A binder for this site had to cover a patchwork of helices and loops, where small alanines and greasy leucines lay among glutamates, an arginine and a lysine. The chemical problem was to bury the nonpolar patches without leaving the neighbouring charges short of partners.

The target was a response regulator receiver domain-containing protein from Hyphomicrobiales: MKSPILIVEDDTAVRDSLRMVLEIYGYAVEVFASGEALLTYKNLGGSRCVILDVNLPGASGLETLARMHAEKIAIPAIVVSGRANRDARAQAEKLKALAFFDKPIDIDALLTTLHALGT

The starting binder was a nanobody: QVKLEESGGGSVQAGGSLRLSCAASGHTYSFYAMGWFRQVPGKEREGVARITIGYDVTWYADSVRDRFTISQDNAKNTVYLQMNSLKLEDTAIYYCTLADNFLSYYDPSSLVWGQGTQVTVSS

Computed backbone of the complex, before any changes:
Amino acid sequence: MKSPILIVEDDTAVRDSLRMVLEIYGYAVEVFASGEALLTYKNLGGSRCVILDVNLPGASGLETLARMHAEKIAIPAIVVSGRANRDARAQAEKLKALAFFDKPIDIDALLTTLHALGT
Amino acid sequence: QVKLEESGGGSVQAGGSLRLSCAASGHTYSFYAMGWFRQVPGKEREGVARITIGYDVTWYADSVRDRFTISQDNAKNTVYLQMNSLKLEDTAIYYCTLADNFLSYYDPSSLVWGQGTQVTVSS
Repeated sequence: MKSPILIVEDDTAVRDSLRMVLEIYGYAVEVFASGEALLTYKNLGGSRCVILDVNLPGASGLETLARMHAEKIAIPAIVVSGRANRDARAQAEKLKALAFFDKPIDIDALLTTLHALGT
Repeated sequence: QVKLEESGGGSVQAGGSLRLSCAASGHTYSFYAMGWFRQVPGKEREGVARITIGYDVTWYADSVRDRFTISQDNAKNTVYLQMNSLKLEDTAIYYCTLADNFLSYYDPSSLVWGQGTQVTVSS
């Protein structure tokens, strides 16, 4: 069984579209509408990668990533932002995110990044 | 028992600056957030700014973004709110807050609250 790609995105249409694309390309996927839901996922630390939207209800994606660091959950993180936001990019870099994408997400660039992680 | 010691309030003319401080003691949390809410008399308390301690992840209300800056001095267990370009509408009681589980910061009933510090901006 493949370790999943985790997607944290509160917009249902965006979340479903990303899941479908990644599943077509052979990735196992789990989806979450909030950082809080992600943080209760029992297999979080065993997952392949997490794709985190900065703009979430409740805790932001960056606040969620900081919590993952505090709990020593070291899976790769890809951060996505719906606004040009130099502060968000700088914070993601400080938190050692694997990549940062502006929305709308360049799907080819995303897939290239995920392919580099392996299976 | 958590204690929050607030300072730095006062009166200032519009366009001026103030710096609020809040020192936290009496806890051993490994991951927590601190920040400020404010309240204009007769209105609901509103979040102003917050910071995750040790990671410097910040959040600001849109009404204060680019004018206010939250920061921490970990050696002093103190957070600061630098308030620049103050406006009449910034007049409020400012409450330092602490969330022991940062996830509960988004529920005001789950926060530790300071006593409040008056900030008054005049023309």

All structures and effects on binding described here came from computation rather than experiment. Residues are numbered sequentially along each chain, not by an antibody scheme. Every mutation was in the binder and was compared with the running best, initially the starting design.

## Round 1: Tyr55Trp

Tyr55, in CDR2, lay against the target's Ala66, His69 and Ala70 and hydrogen-bonded to the Ala70 backbone. With tryptophan there, predicted affinity was lower, and the mutation was dropped. No reliable pose emerged; the larger ring may have been unable to reproduce tyrosine's fit and hydrogen bond.

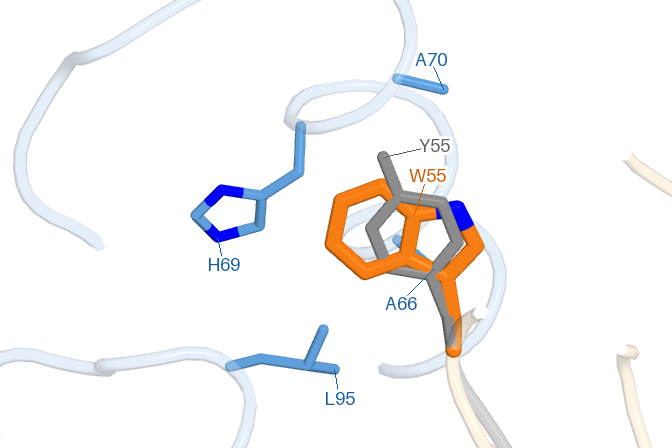
Tyr55Trp, with the old side chain in gray, the new one in orange, and the target's Ala66, His69, Ala70 and Leu95 in blue. In every panel, a dashed line is a polar contact in that particular model; the text goes by what most predictions agree on, which may be fewer bonds.

## Round 2: Phe102Ser

Phe102, in CDR3, rested on the target's Ala59 and Arg67. Predicted affinity rose with serine, and this variant became the running best. Ser102 made no lasting contact, while the binder's Arg65 came near the target's like-charged Arg83. Neither change explained the gain, though removing a bulky ring might have let the loop settle more comfortably.

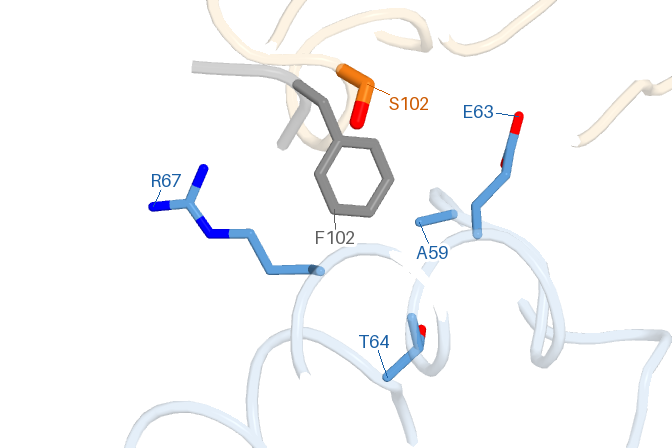
Phe102Ser near the target's Ala59, Glu63, Thr64 and Arg67.

## Round 3: Asn101Arg

Asn101, in CDR3, only grazed the target's Arg67. Arginine gave higher predicted affinity and was carried forward with Ser102. Position 101 now made a backbone hydrogen bond with Arg67, despite bringing two positive charges together. The binder's Arg50 also gained packing on the target's Glu63 and a hydrogen bond to its Gly58 backbone, while binder Leu103 left target Leu39. The new bonds probably outweighed the repulsion.

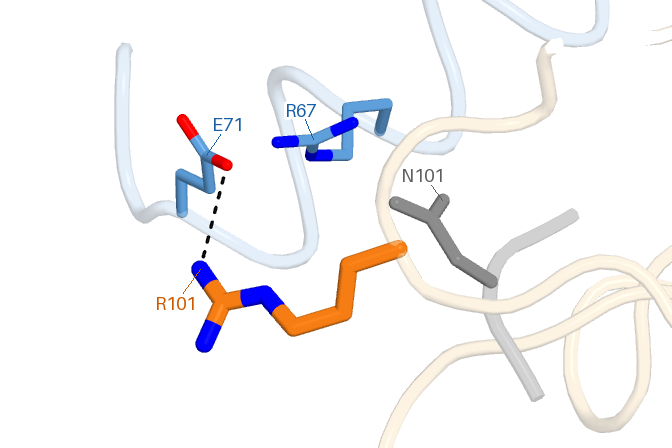
Asn101Arg beside the target's Arg67 and Glu71.

## Round 4: Arg50Leu

Arg50, in CDR2, formed a salt bridge with the target's Glu63, packed against it, and hydrogen-bonded to the Gly58 backbone. Predicted affinity fell sharply with leucine, so arginine stayed. The variant could not be placed with confidence, plausibly because a hydrocarbon side chain could supply neither polar interaction.

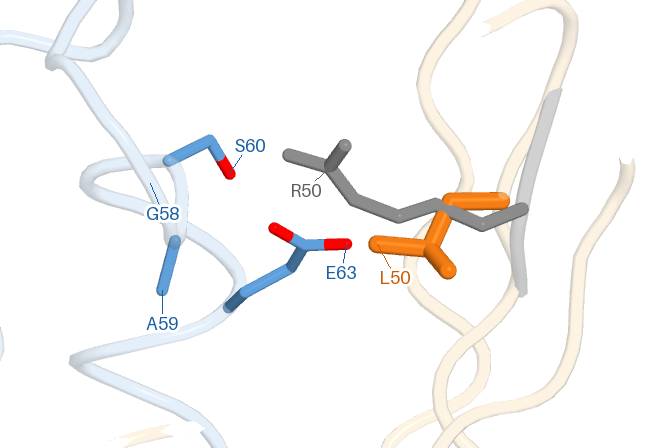
Arg50Leu, overlaid on the earlier pose, with the target's Gly58, Ala59, Ser60 and Glu63.

## Round 5: Arg50Asn

Asparagine next replaced the arginine linking the target's Gly58 and Glu63. Predicted affinity was far lower, and the running best stood. The binding geometry was left uncertain. An amide can donate hydrogen bonds, but this one was uncharged and probably too short to span both partners.

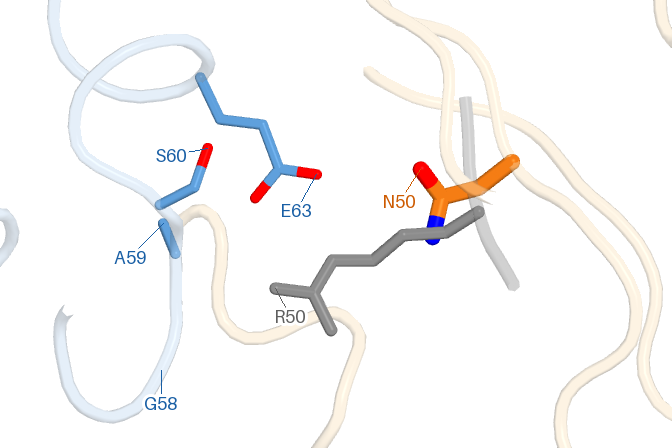
Arg50Asn near the target's Gly58, Ala59, Ser60 and Glu63.

## Round 6: Tyr55Ile

In the running best, Tyr55 touched the target's Leu95 as well as Ala66, His69 and Ala70. Isoleucine brought a steep fall in predicted affinity and was discarded. No dependable pose was found, suggesting that a branched hydrocarbon could not stand in for a flat ring with a polar tip.

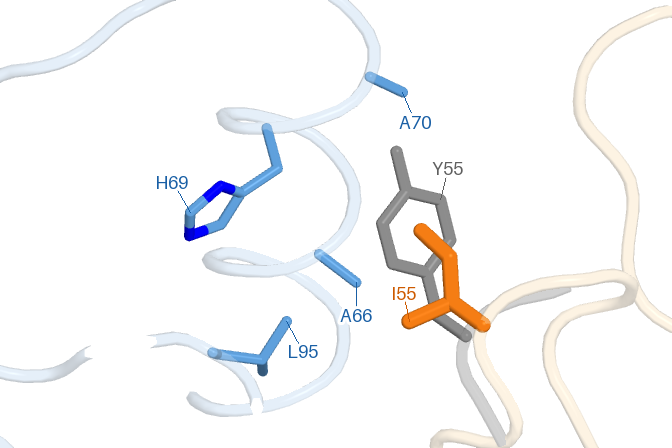
Tyr55Ile against the target's Ala66, His69, Ala70 and Leu95.

## Round 7: Trp59Arg

Trp59, in CDR2, brushed the target's Ser60 and Glu63. With arginine, predicted affinity fell, and tryptophan was retained. Arg59 did form a salt bridge with Glu63 and a hydrogen bond to the target's Gly58 backbone, but the binder's Phe31, in CDR1, lost its packing on target Ala66, Arg67 and Ala70. Courting partners that Arg50 already served apparently cost more elsewhere than it gained.

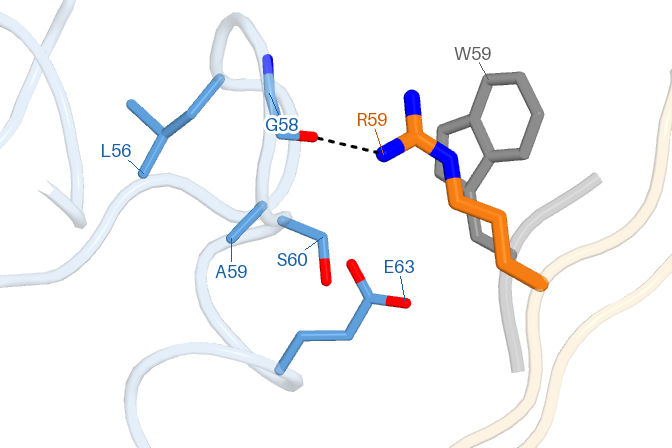
Trp59Arg near the target's Leu56, Gly58, Ala59, Ser60 and Glu63.

## Round 8: Val57Tyr

Val57, in CDR2, nestled against the target's Leu62 and Glu63. Predicted affinity was much lower with tyrosine, which was not kept. The model offered no trustworthy arrangement of the complex. A space suited to valine may simply have been too tight for an aromatic ring.

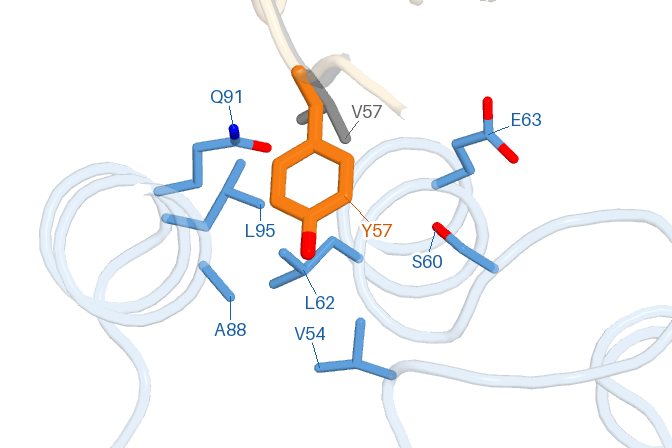
Val57Tyr, overlaid on the earlier pose, among target residues including Leu62, Glu63, Gln91 and Leu95.

## Round 9: Tyr55Asn

Asparagine took the place of the tyrosine that covered the target's Ala66, His69, Ala70 and Leu95. Predicted affinity fell a long way, leaving the running best unchanged. No clear pose resulted. The small amide presumably lacked both the surface to cover this patch and the reach to bond with the Ala70 backbone.

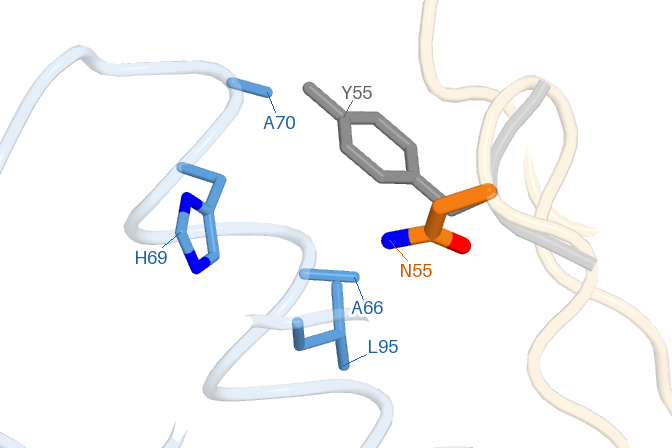
Tyr55Asn, overlaid on the earlier pose, with the target's Ala66, His69, Ala70 and Leu95.

## Round 10: Tyr55Phe

This mutation removed only the hydroxyl from Tyr55, the residue hydrogen-bonded to the target's Ala70 backbone. Predicted affinity was far lower, and tyrosine remained. The variant had no convincing pose even with the ring preserved, which pointed to the hydroxyl as an important anchor. Tryptophan, isoleucine and asparagine had lacked it too.

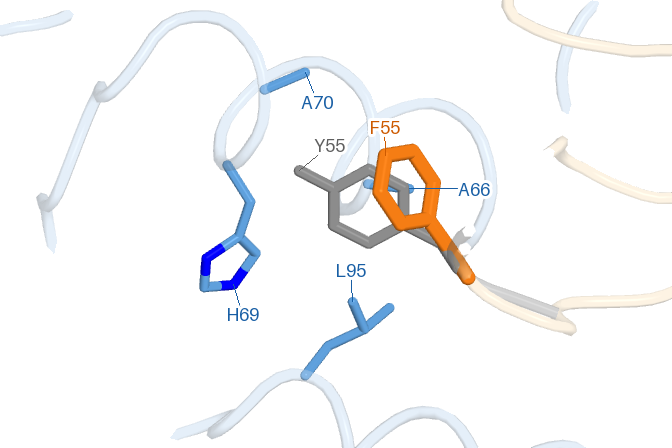
Tyr55Phe, overlaid on the earlier pose, beside the target's Ala66, His69, Ala70 and Leu95.

## Round 11: Thr58Ile

Thr58, in CDR2, hydrogen-bonded to the target's Gln91 through both side chain and backbone. Predicted affinity fell heavily with isoleucine, and the mutation was set aside. The pose became uncertain. Isoleucine kept threonine's branching but traded its hydroxyl for extra hydrocarbon, probably a poor match for the glutamine amide.

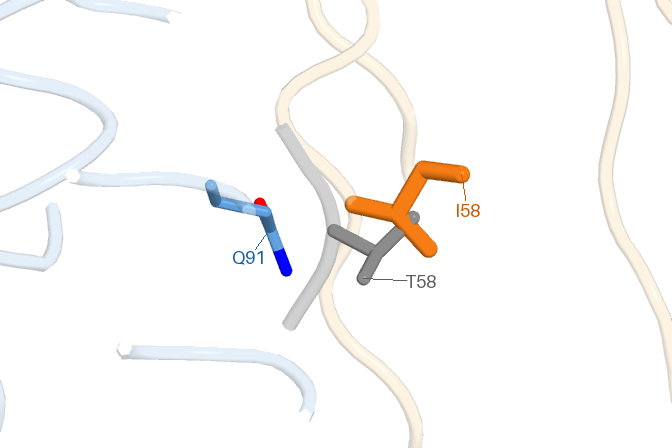
Thr58Ile beside the target's Gln91.

## Round 12: Leu103Val

Leu103, in CDR3, made only glancing contact with the target's Glu36 and Arg67. Valine left predicted affinity much lower and was rejected. No reliable pose was obtained, and such light contacts did not explain so large an effect. Branching closer to the backbone might have disturbed the loop's shape.

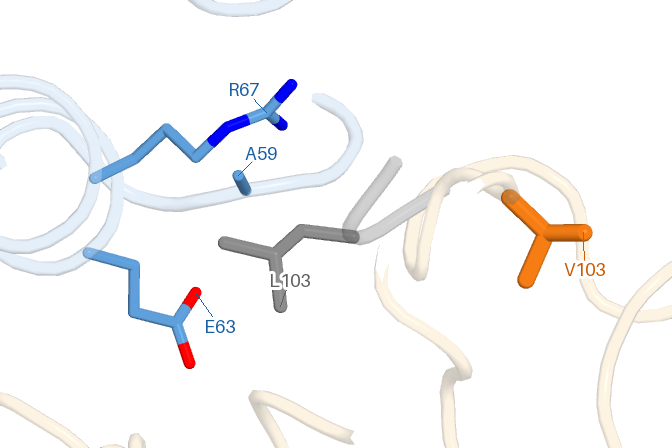
Leu103Val, overlaid on the earlier pose, near the target's Ala59, Glu63 and Arg67.

## Round 13: Arg50Glu

Glutamate reversed the charge of Arg50, the partner of the target's Glu63 and Gly58 backbone. The fall in predicted affinity was large, so the running best held. The complex could not be modelled confidently. A carboxylate here would be expected to repel Glu63 and have no hydrogen to offer a backbone carbonyl.

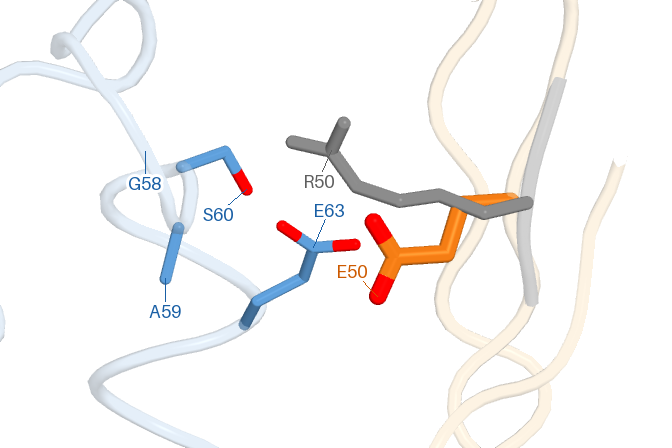
Arg50Glu, overlaid on the earlier pose, with the target's Gly58, Ala59, Ser60 and Glu63.

## Round 14: Arg50Ile

Isoleucine was substituted for the arginine that bonded to the target's Gly58 and both packed and paired with Glu63. Predicted affinity was far lower, and the variant was abandoned. As with leucine, no credible pose appeared; nonpolar bulk seemed unable to replace the charged group.

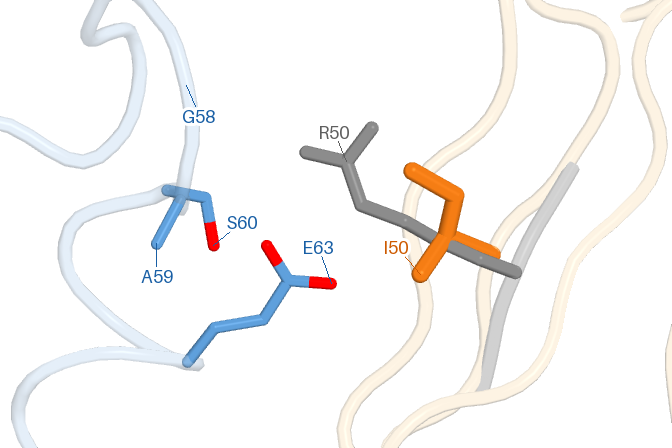
Arg50Ile, overlaid on the earlier pose, near the target's Gly58, Ala59, Ser60 and Glu63.

## Round 15: Tyr106Arg

Tyr106, in CDR3, leaned on the target's Glu36 and Gly58. Predicted affinity rose with arginine, which joined Ser102 and Arg101 in the running best. Arg106 formed a salt bridge with the target's Glu36, hydrogen-bonded to Ser34, and packed on Pro57 and Gly58. The binder's Arg65 also moved away from the target's Arg83. Arginine likely suited this spot because its long chain preserved packing while its tip answered the nearby negative charge.

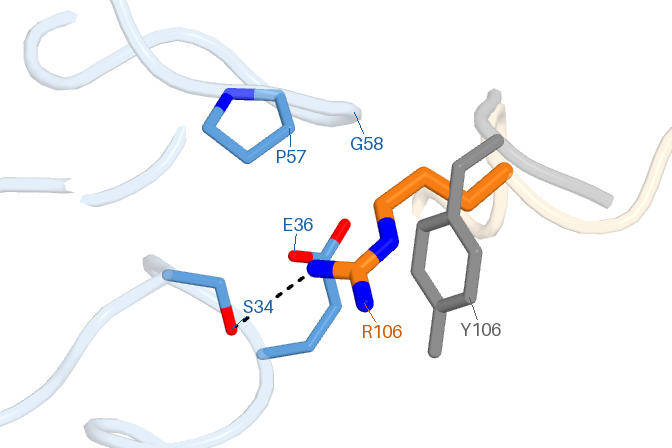
Tyr106Arg with the target's Ser34, Glu36, Pro57 and Gly58.

## Round 16: Arg50Thr

Threonine replaced Arg50, which still bridged the target's Glu63 and Gly58 backbone. Predicted affinity fell steeply, and arginine was kept. No well-defined pose emerged, probably because a neutral hydroxyl so close to the binder's backbone could not reproduce those long-reaching interactions.

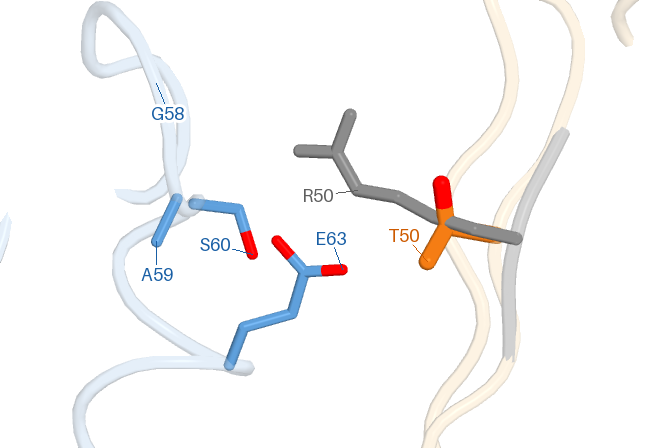
Arg50Thr, overlaid on the earlier pose, beside the target's Gly58, Ala59, Ser60 and Glu63.

## Round 17: Asp56Thr

Asp56, in CDR2, held a salt bridge with the target's Lys94. With threonine, predicted affinity was much lower, so aspartate stayed. Thr56 merely skimmed the target's Gln91 and Lys94, and the binder's Phe31 lost its hold on target Ala66, Arg67 and Ala70. Binder Tyr32, Thr52 and Val57 gained packing on target Arg67, Glu63 and Ala66, respectively. Losing the charge pair seemingly let the interface shift into a poorer fit.

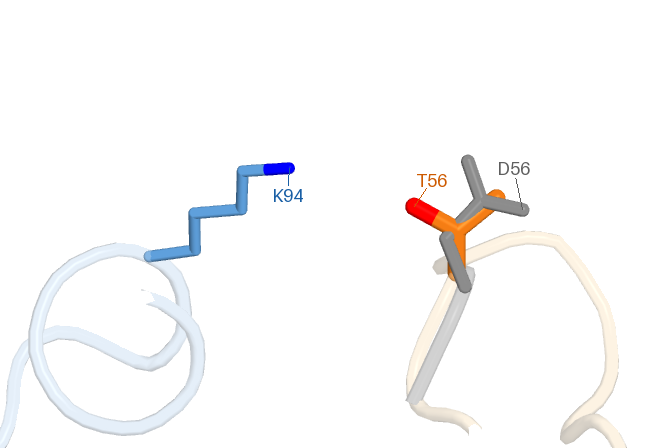
Asp56Thr beside the target's Lys94.

## Round 18: Arg50His

Histidine was tried in place of the arginine that engaged the target's Gly58 and Glu63. Predicted affinity fell greatly, and the mutation was not adopted. His50 hydrogen-bonded to Glu63, but the salt bridge and the bond to Gly58 were gone. Binder Tyr55, Val57 and Tyr105 also lost packing on target His69, Leu95 and Gly58, respectively. A shorter, mostly neutral side chain apparently could not hold the interface as arginine had.

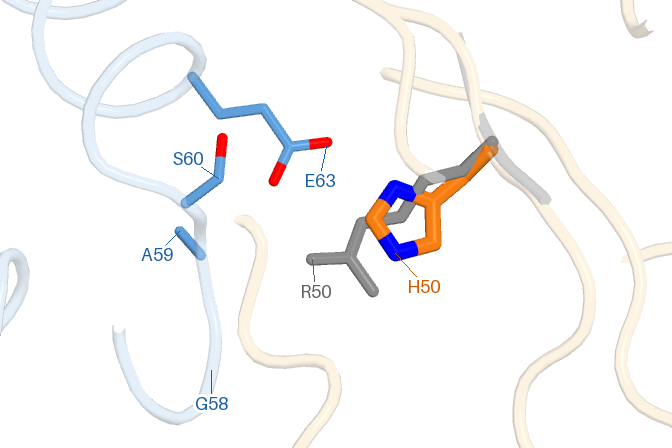
Arg50His near the target's Gly58, Ala59, Ser60 and Glu63.

## The resulting design and its lessons

The best design overall carried Asn101Arg + Phe102Ser + Tyr106Arg, all in CDR3. Its predicted affinity was far higher than the starting design's, although the modelled interface was only moderately certain.

Its sequence was: QVKLEESGGGSVQAGGSLRLSCAASGHTYSFYAMGWFRQVPGKEREGVARITIGYDVTWYADSVRDRFTISQDNAKNTVYLQMNSLKLEDTAIYYCTLADRSLSYRDPSSLVWGQGTQVTVSS

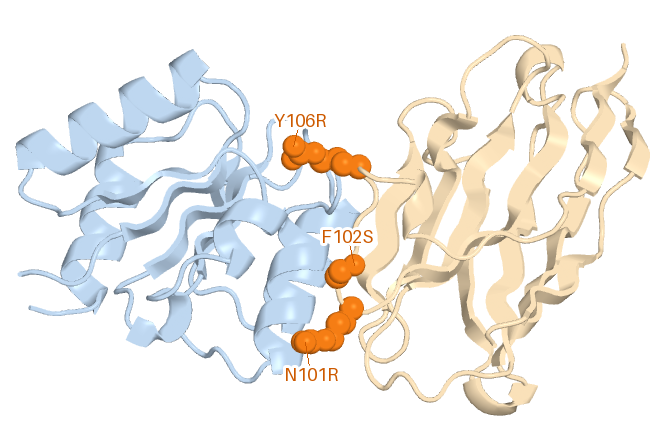
The final complex, with the target in pale blue, the binder in pale orange, and side chains that differ from the start as orange spheres.

The predictions favored leaving the CDR2 contacts intact. Position 50 called for arginine's length and charge to join the target's Glu63 and Gly58. Position 55 called for tyrosine, hydroxyl included, over the target's Ala66, His69 and Ala70. Between or beside these, acidic Asp56 matched target Lys94, compact Val57 fitted against Leu62, Glu63 and Leu95, and polar Thr58 paired with Gln91. In CDR1, the binder's Phe31 covered target Ala66, Arg67 and Ala70; both variants seen to lose that packing had lower predicted affinity.

In CDR3, the predictions favored small serine at 102, leucine at 103, and arginines at 101 and 106. In the final model, Leu103 packed on the target's Ala59 and Glu63, while Arg101 and Arg106 formed salt bridges with its Glu71 and Glu36, respectively. The changes to avoid were removing the charges at 50 and 56 or the hydroxyls at 55 and 58, enlarging 57, shortening 103, and adding an arginine at 59 where the target's Glu63 already had a partner.